# Fitting an antibody Fv to a MoaD/ThiS family protein

The target is a MoaD/ThiS family protein from Lutispora, or possibly one domain of it.

Target sequence: MVKVRFFGMIRMKIKESSLEIEADSVSELLKKLPMMFAEIAPADLKNCIIYVNGTDIVKLKLYGTALKEGDEVQVFSPVAGG

The site spans a strand, a helical face and neighbouring loops, and mixes many acidic side chains with lysines and hydrophobic residues. The binder is an antibody Fv with a heavy and a light variable domain.

Starting design: VH: QVQLQESGPGLVKPSETLSLTCTVSGGSIERGFYDWGWIRQPPGKGLEWIGSIDNLGSTKYNPSLKSRVTISVDTSKNQFSLKMNSMTAADTAVYYCARRTDGIRIKGVLIGVSGIQYWGQGTLVTVSS VL: QSALTQPPSVSGAPGQRVAISCTGSSANIGAGNYVHWYQQLPRTAPKLLIYGNSYRSSGVPDRFSGSQSGTSASLVITGLQPEDEADYFCQSRDYRLGARVFGTGTKVTVL

The predicted pose of the binder on its target:
């Protein structure tokens, strides 16, 4: 399983700071989250900043970045303007 | 409850393409987070995972079979399908369609069922001239 | 083939305890991937018995239990009953293959 940590708006919507889930890629992970949590729409994830083991996916293979057991993914969403 | 039913020919000639369809009832392929898969079992032998497709069309295949397997989904008919090219006698097996769920773990606790919870009854496919 | 390895058969008398090992590698069970167990009665489809290493599927008696340690998993049947005579398969995910892999299968015989 991959450990996923949530920050910002996503964390507030899910009401969990982290979870573990199976995913072979960042793309697969982002597809699974809206299906598991009704509070999250695909659009909520569209502009998130994503790190895999501390490295921004823009420096990796973007959403095609492969994931393996024990990887940590951080999902940063902008906090919505009040 | 969710039920899966395989359909297709029971006899395929060598070198031809196997085409099987799984019809899902009691649930929707379009809804939820599930993998829809195919598994086979040669007579008297063990289980071999062939591949799967999710409700968004993303596929995963057994590397040993990948070059000749295609799995597809038709959400309007609530069906998913297997095509396997270049059949040989070694491909004679009972073919199962199945639904698999991933687990999710929150604070160390596994939430929900994971694994292959629903299986079709299986259909024997014999490859013979 | 990177199958998970199981003993071909185990046997016991009614009421006894039998254990089925499932030996994997660092790419599957040893990577922390869950082990699931399936029971297959003669000429029927497999049925999910244990999921997530140790959770019993609905309707499965508590005499069935599963565990995982290191690169291996174990299915234990206590109070063996005649209806437990079946084939048992473990299953996990192998991250190097990107595939789901089944164990080689174990026939349980009730004496």
């Amino acid at each position: 399983m991959v450990k996923v940590r949530f920050f910002g708006m996503i964390r507030m919507k899910i009401k969990e700071s982290s979870l573990e889930i199976e995913a072979d890629s960042v793309s697969e992970l982002l597809k699974k989250l809206p299906m598991m949590f009704a509070e999250i729409a695909p659009a909520d994830l569209k502009n998130c900043i994503i790190y895999v083991n501390g490295t921004d996916i823009v420096k990796l293979k973007l959403y095609g970045t492969a994931l393996k057991e024990g990887d940590e993914v951080q999902v940063f969403s902008p906090v919505a303007g009040g | 409850q969710v039920q899966l039913q395989e359909s297709g020919p029971g006899l395929v000639k060598p070198s031809e393409t196997l085409s099987l369809t799984c019809t899902v009832s009691g649930g929707s392929i379009e809804r939820g987070f599930y993998d829809w898969g195919w598994i086979r079992q040669p007579p008297g032998k063990g289980l071999e995972w062939i591949g799967s497709i999710d409700n968004l069309g993303s596929t995963k295949y057994n590397p040993s079979l990948k070059s000749r397997v295609t799995i597809s989904v038709d959400t309007s008919k609530n069906q998913f399908s297997l095509k396997m090219n270049s059949m040989t006698a070694a491909d004679t097996a009972v073919y199962y369609c199945a639904r698999r769920t991933d687990g999710i773990r929150i604070k160390g606790v596994l939430i929900g069922v994971s694994g292959i919870q629903y299986w079709g009854q299986g259909t024997l496919v014999t490859v013979s001239s | 083939q990177s199958a998970l390895t199981q003993p071909p058969s185990v046997s016991g008398a009614p009421g006894q305890r039998v254990a089925i090992s499932c030996t994997g590698s660092s790419a599957n069970i040893g990577a922390g991937n869950y082990v699931h167990w399936y029971q297959q009665l003669p000429r029927t489809a497999p049925k999910l018995l244990i999921y997530g290493n140790s959770y019993r599927s609905s309707g499965v008696p508590d005499r069935f239990s599963g565990s995982q340690s290191g690169t291996s998993a174990s299915l234990v049947i206590t109070g063996l009953q005649p209806e437990d005579e079946a084939d048992y398969f473990c299953q996990s995910r192998d991250y190097r293959l990107g595939a789901r892999v089944f164990g080689t299968g174990t026939k349980v015989t009730v004496l």

Numbering is sequential along each chain, and binder residues are labelled heavy or light. Each round tests a substitution against the baseline, the best design so far. All structures and outcomes here are inferred by computation, and none is measured.

## The heavy loops and the light CDR1 rim

Round 1 makes heavy p.Arg100Asn in CDR-H3: probably a worse binder, by prediction. Heavy Arg100 forms a salt bridge with target Glu22, whereas the shorter, neutral asparagine finds no lasting partner. Light Arg100 also loses its bridge to that glutamate, and heavy Phe33 leaves target Lys32. New backbone hydrogen bonding from heavy Gly103 to target Glu22 apparently cannot compensate, so the arginine stays.

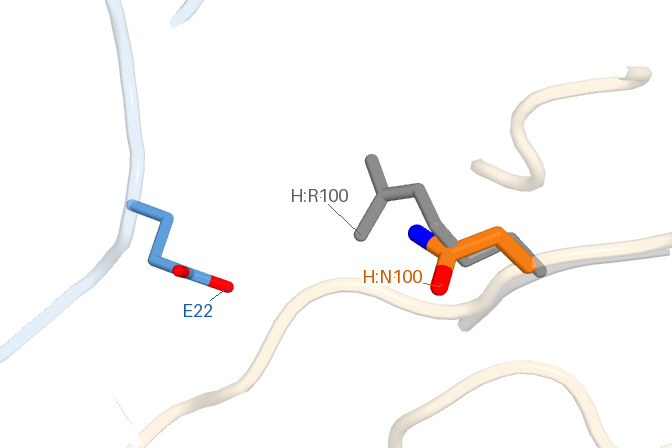
Heavy p.Arg100Asn beside target Glu22, with the old side chain in gray, the new one in orange and the target in blue. The close-ups each come from a single predicted structure, whose polar contacts are dashed; a bond that most other predictions lack is treated as absent in the text.

With light p.Asn33His in round 2, the predicted association seems to hold. The CDR-L1 asparagine only grazes target Met1 and Glu69, while histidine rests against the glutamate and hydrogen-bonds to it. Meanwhile heavy Phe33 loses its packing against target Met36, which may offset the gain. The baseline is unchanged.

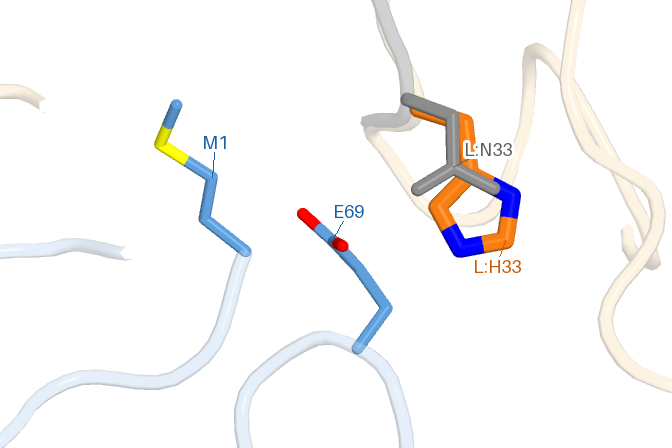
Light p.Asn33His with target Met1 and Glu69.

Round 3 tries heavy p.Asn55Trp in CDR-H2, and with it the binder is expected to underperform the baseline. Asparagine just brushes target Met35, whereas tryptophan lies against target Lys32 and Met35 on the helix. The added contact does not explain the decline, though a large ring may be awkward to accommodate here. Asparagine is retained.

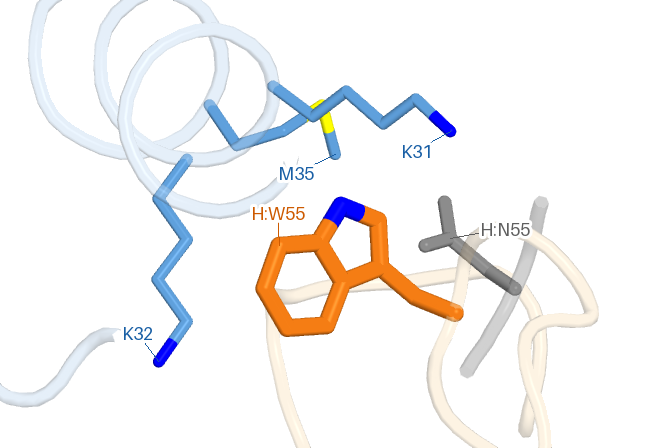
Heavy p.Asn55Trp with target Lys31, Lys32 and Met35.

Incorporating light p.Gly32Ala in round 4 is predicted to make little difference to affinity. Glycine and alanine alike make only glancing contact with target Glu69. The extra methyl group seems to fit in CDR-L1 without finding useful work, and it is not kept.

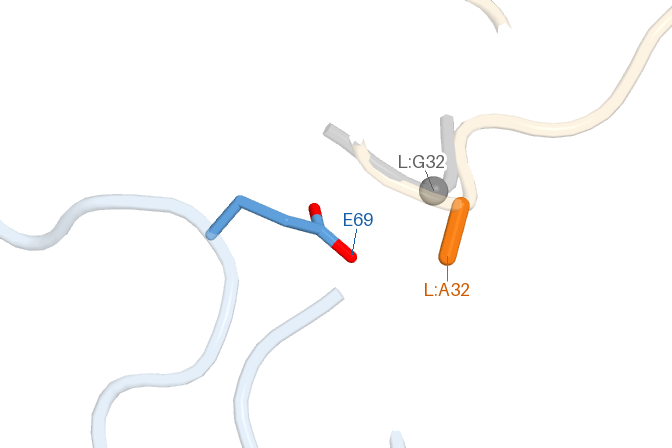
Light p.Gly32Ala with target Glu69.

In round 5, light p.Tyr34Phe seems to leave modelled affinity intact. Phenylalanine sits against target Met1 just as the CDR-L1 tyrosine does, suggesting that the hydroxyl contributes little. The baseline keeps tyrosine.

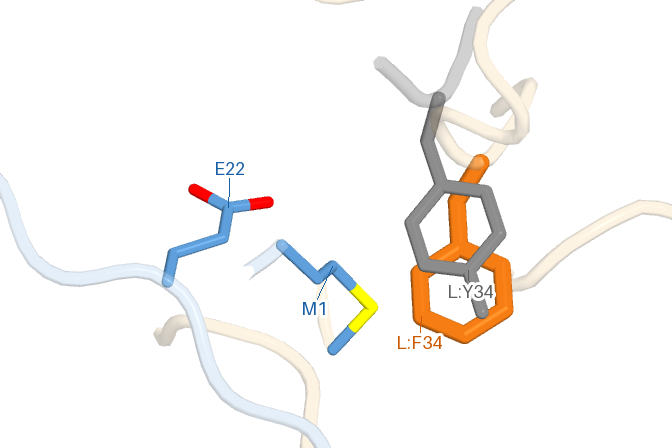
Light p.Tyr34Phe with target Met1 and Glu22.

Round 6 tests light p.Tyr34Asp at the same position: a neutral change, as far as the prediction goes. Aspartate scarcely reaches target Met1. Heavy Ile104 also loses contact with target Phe37, and heavy Arg105 loses its salt bridge to target Glu20. Even the ring at light position 34 therefore looks dispensable, but removing it brings no advantage and tyrosine remains.

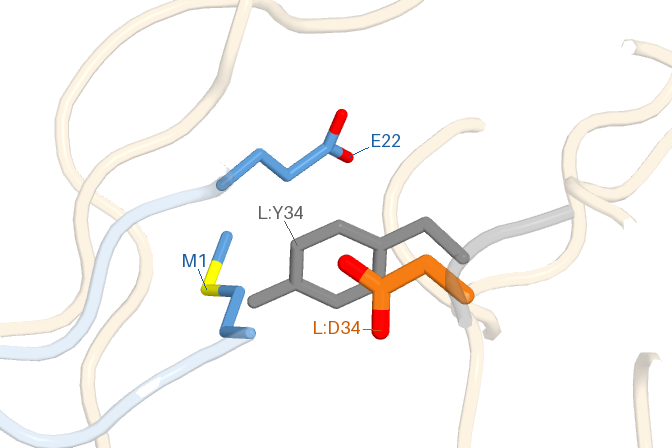
Light p.Tyr34Asp with target Met1 and Glu22.

## The CDR3 loops at the target's strand and nearby loops

With heavy p.Arg105Lys in round 7, the computed association appears to hold steady. The CDR-H3 arginine lies against target Glu20, pairs with it through a backbone hydrogen bond and forms a salt bridge to its side chain. Lysine preserves the packing and backbone pairing without the bridge, which again appears optional. Arginine stays in the baseline.

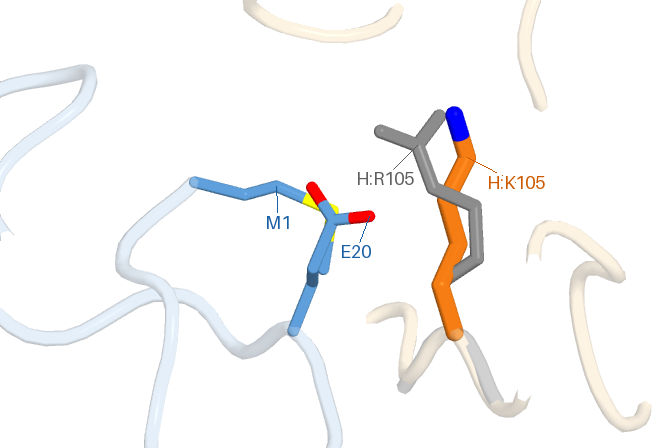
Heavy p.Arg105Lys with target Met1 and Glu20.

Round 8 introduces heavy p.Arg105Trp, and a binder carrying it is predicted to fall far below the baseline. The Fv can no longer be placed reliably on the target, so there are no new contacts to interpret. Since lysine is tolerated, a plausible inference is that pairing with target Glu20 suits a flexible, positive side chain better than a bulky ring. The substitution is dropped.

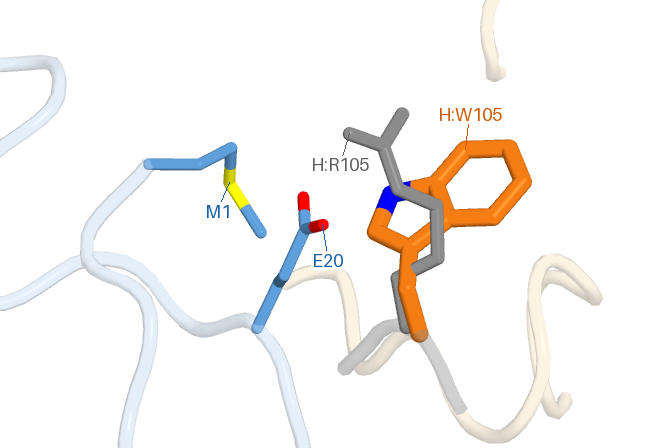
Heavy p.Arg105Trp with target Met1 and Glu20.

Incorporating light p.Gly98Arg in round 9 is expected to boost affinity. The CDR-L3 glycine has no consistent target contact, and arginine only skims target Asp24 and Ala66. Nearby, light Tyr95 gains packing against target Lys68, while heavy Phe33 loses target Met36. These modest shifts do not fully explain the gain, but extra positive charge may suit this acidic region, or replacing glycine may steady the loop. This design becomes the baseline.

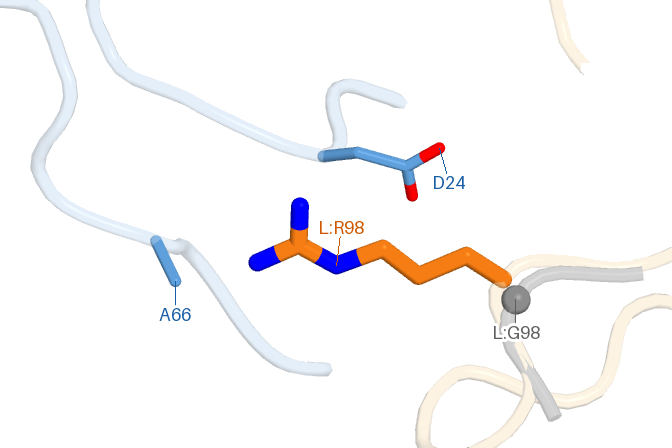
Light p.Gly98Arg with target Asp24 and Ala66.

In round 10, heavy p.Arg105Tyr seems to diminish predicted affinity sharply. Where arginine lies paired with target Glu20, the tyrosine variant yields no trustworthy bound arrangement. Tyrosine and tryptophan thus behave alike, supporting the idea that this position needs flexibility, positive charge or both. Arginine is kept.

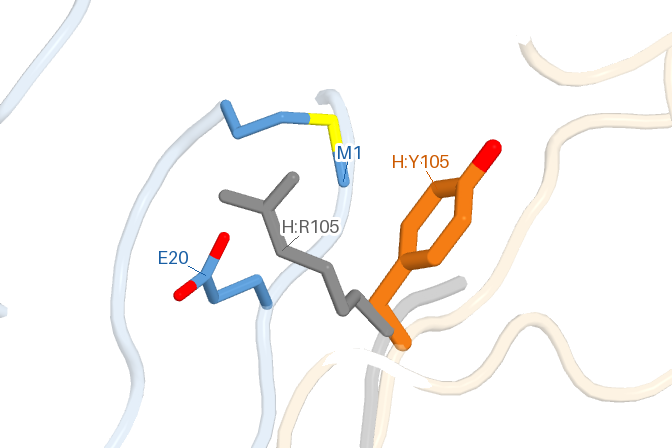
Heavy p.Arg105Tyr with target Met1 and Glu20.

Round 11 makes light p.Arg93Tyr in CDR-L3: likely a weaker binder, according to the model. In the current baseline, the arginine forms salt bridges with target Asp24 and Glu69, while tyrosine offers only a hydrogen bond to the aspartate. Packing is also lost between heavy Ile106 and target Glu16, and between light Ala31 and target Glu69. A neutral donor seems a poor replacement for a charge between carboxylates, and the substitution is discarded.

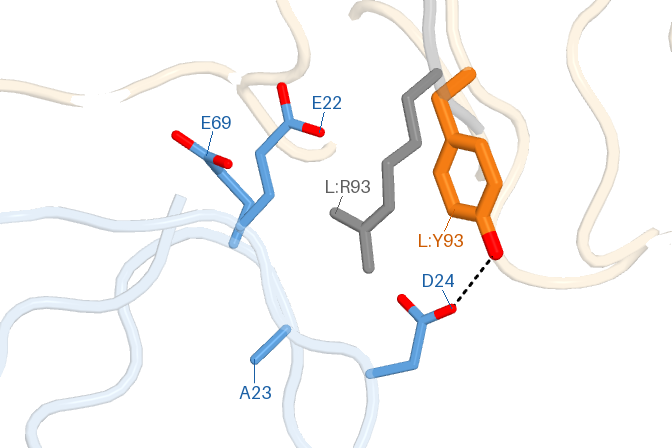
Light p.Arg93Tyr with target Glu22, Ala23, Asp24 and Glu69.

With light p.Tyr95Asp in round 12, the modelled association seems to deteriorate. The CDR-L3 tyrosine rests on target Lys68 and Glu69, which aspartate hardly reaches. Light Ala31 also comes away from target Glu69, although heavy Asp102 gains packing against target Glu22. Losing the ring's broad surface and placing an acid near a glutamate could both contribute, so tyrosine stays.

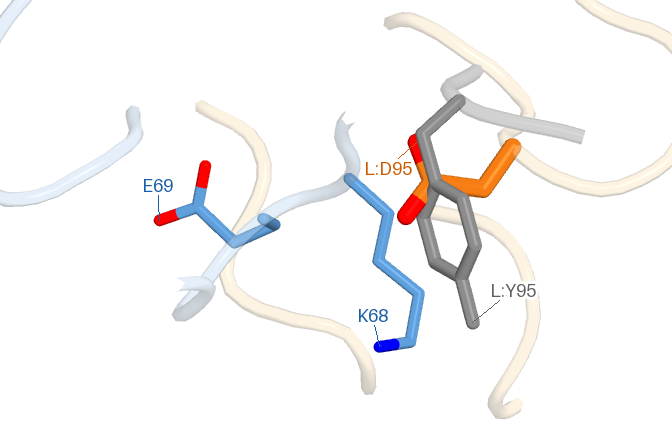
Light p.Tyr95Asp with target Lys68 and Glu69.

Round 13 tests heavy p.Ile104Trp in CDR-H3, and as long as it is included, the binder is expected to trail the baseline. Isoleucine nestles against target Leu19 and Phe37, whereas tryptophan meets target Ile21 and Met36 instead. Both side chains find hydrophobic partners, so the difference probably lies in shape, with the compact branched one fitting better. Isoleucine is retained.

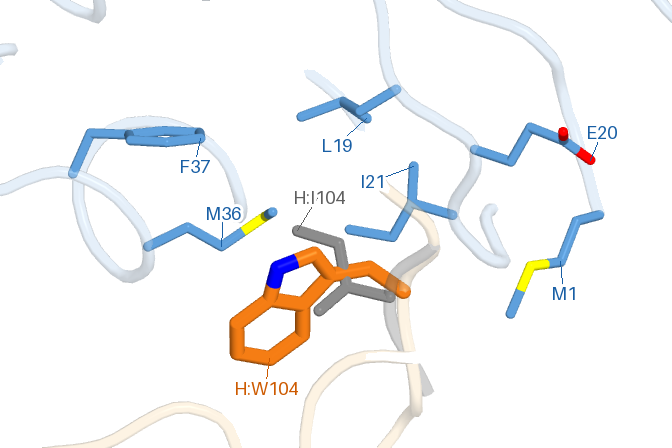
Heavy p.Ile104Trp with target Leu19, Ile21, Met36 and Phe37.

Incorporating light p.Arg93Ala in round 14 is predicted to reduce affinity greatly. Alanine cannot reproduce the salt bridges to target Asp24 and Glu69, and no dependable complex emerges. Tyrosine, which keeps a hydrogen bond, costs less, so the series suggests that polar reach helps here and positive charge helps more. The baseline keeps arginine.

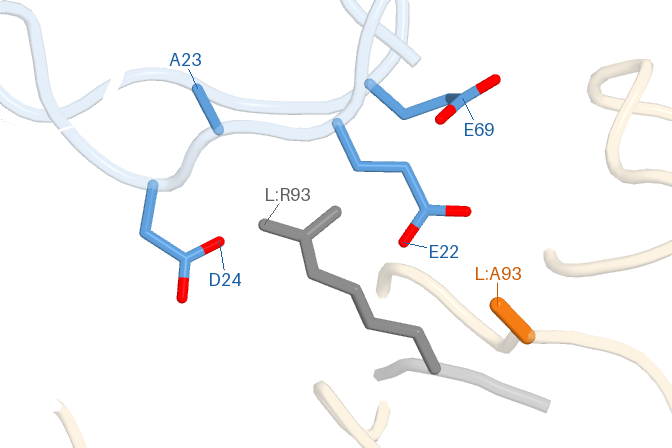
Light p.Arg93Ala with target Glu22, Ala23, Asp24 and Glu69.

## The target's helix and its loop glutamates

In round 15, heavy p.Asp35Tyr seems to enhance predicted affinity. The CDR-H1 aspartate has no stable target partner, but tyrosine reaches the helix, hydrogen-bonding to target Glu28 and Lys32 and lying against the lysine. Heavy Asp102 also gains packing with target Glu22, and heavy Ile104 with target Ile21. A ring tipped with a hydroxyl plausibly suits both the lysine's hydrocarbon stem and the charged groups nearby, and removing an acid may help too. The substitution joins light p.Gly98Arg in the baseline.

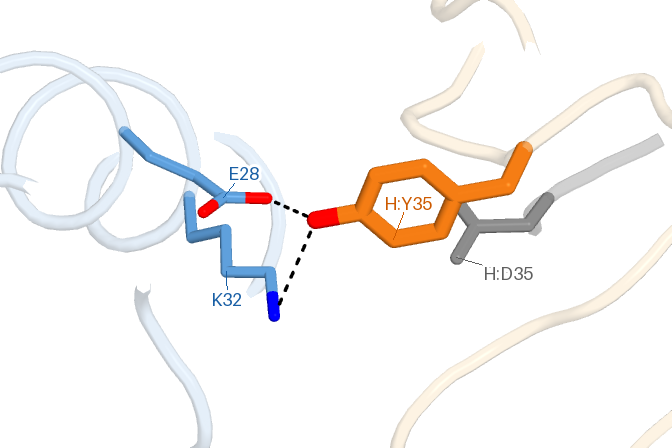
Heavy p.Asp35Tyr with target Glu28 and Lys32.

Round 16 makes light p.Arg100Gln in CDR-L3: probably a poorer binder, the prediction says. The arginine's salt bridge to target Glu22 disappears, and glutamine makes no persistent contact in its place. As with heavy Arg100 in round 1, a neutral amide seems unable to stand in for positive charge at this glutamate. Arginine remains.

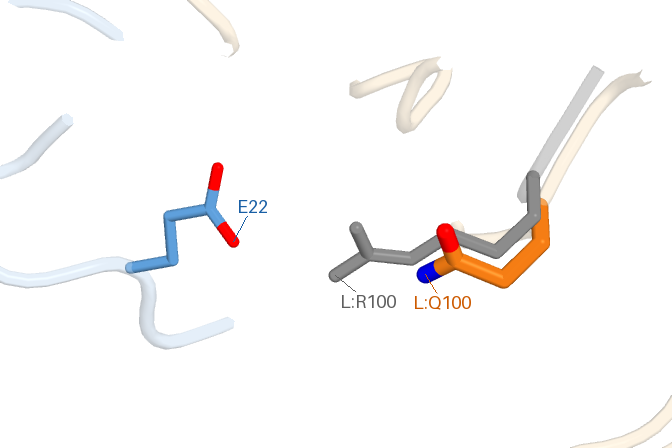
Light p.Arg100Gln with target Glu22.

With heavy p.Lys107Arg in round 17, the predicted association looks much the same. The CDR-H3 lysine makes slight contact with target Glu16, and arginine turns that into a salt bridge, while heavy Arg105 loses its packing against target Met1. A new salt bridge does not guarantee a better design, and this one is not carried forward.

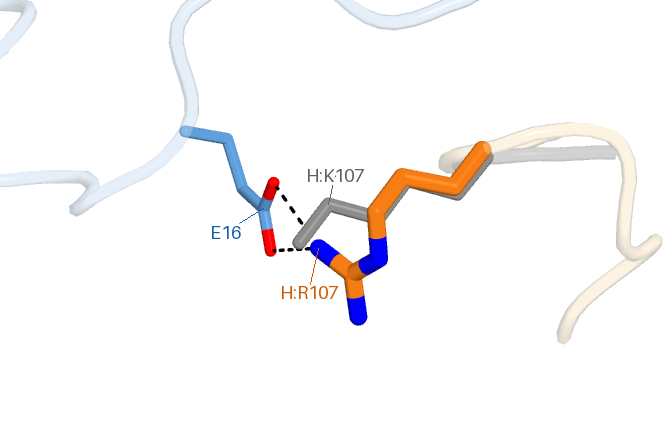
Heavy p.Lys107Arg with target Glu16.

Round 18 introduces heavy p.Asp102Val in CDR-H3, and with it the binder is expected to underperform the baseline. Aspartate sits close to the like charge of target Glu22 but forms a salt bridge with target Lys32. Valine removes both the repulsion and the bridge, and simply rests against the lysine.

Other contacts shift as well. Heavy Phe33 gains target Met36, and heavy Leu56 moves from target Lys31 to Met35. Heavy Tyr35 loses its packing against target Lys32, heavy Ile104 loses target Phe37, and heavy Lys60 now lies near the like charge of target Lys32. The aspartate's bridge may help organize this face, enough to outweigh its acidic neighbour, and aspartate is kept.

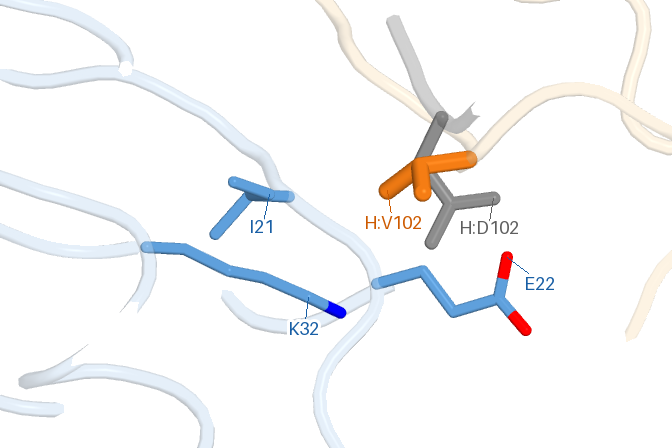
Heavy p.Asp102Val with target Ile21, Glu22 and Lys32.

## The whole interface

The best design is the one from round 15, carrying light p.Gly98Arg and heavy p.Asp35Tyr. It is predicted to bind far better than the starting design, with moderate confidence in the modelled interface.

Final design: VH: QVQLQESGPGLVKPSETLSLTCTVSGGSIERGFYYWGWIRQPPGKGLEWIGSIDNLGSTKYNPSLKSRVTISVDTSKNQFSLKMNSMTAADTAVYYCARRTDGIRIKGVLIGVSGIQYWGQGTLVTVSS VL: QSALTQPPSVSGAPGQRVAISCTGSSANIGAGNYVHWYQQLPRTAPKLLIYGNSYRSSGVPDRFSGSQSGTSASLVITGLQPEDEADYFCQSRDYRLRARVFGTGTKVTVL

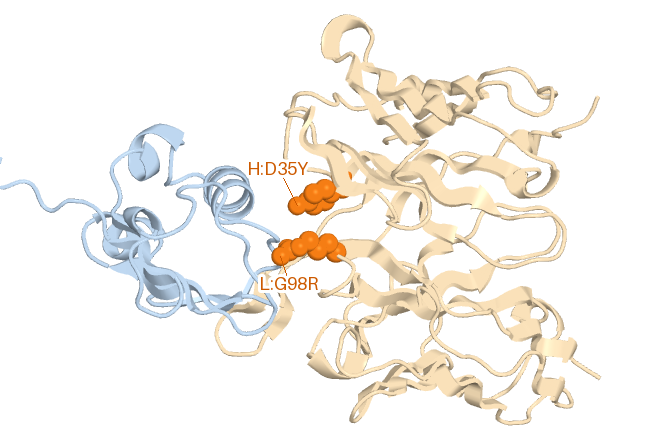
The final complex, with the target in pale blue, the binder in pale orange and the side chains of light Arg98 and heavy Tyr35 as orange spheres.

The predictions favor positive charge facing the target's acidic loops. Light Arg93 bridges target Asp24 and Glu69, and light Arg100 bridges target Glu22. Heavy Arg100 is also preferred to asparagine, although its initial bridge to target Glu22 is not evident in the final model. Arginine is favored at light position 98 too, where it ends up hydrogen-bonded to the backbone of target Asp24.

Along the strand, the preference is for a flexible, positive residue at heavy position 105, either arginine or lysine, with its backbone paired to target Glu20. Beside it, compact heavy Ile104 meets the hydrophobic patch of target Ile21, Met36 and Phe37. On the helix, the predictions favor heavy Tyr35 reaching target Glu28 and Lys32, with heavy Asp102 supplying a countercharge to that lysine. Light Tyr95 provides a ring against target Glu69.

The changes to avoid, by these predictions, are neutralizing the arginines that face target Glu22 and Asp24, placing large aromatics at heavy positions 55, 104 or 105, trading light Tyr95 for an acid, and making heavy Asp102 hydrophobic. Light positions 32 to 34 and heavy position 107 tolerate the substitutions tested but gain nothing from them.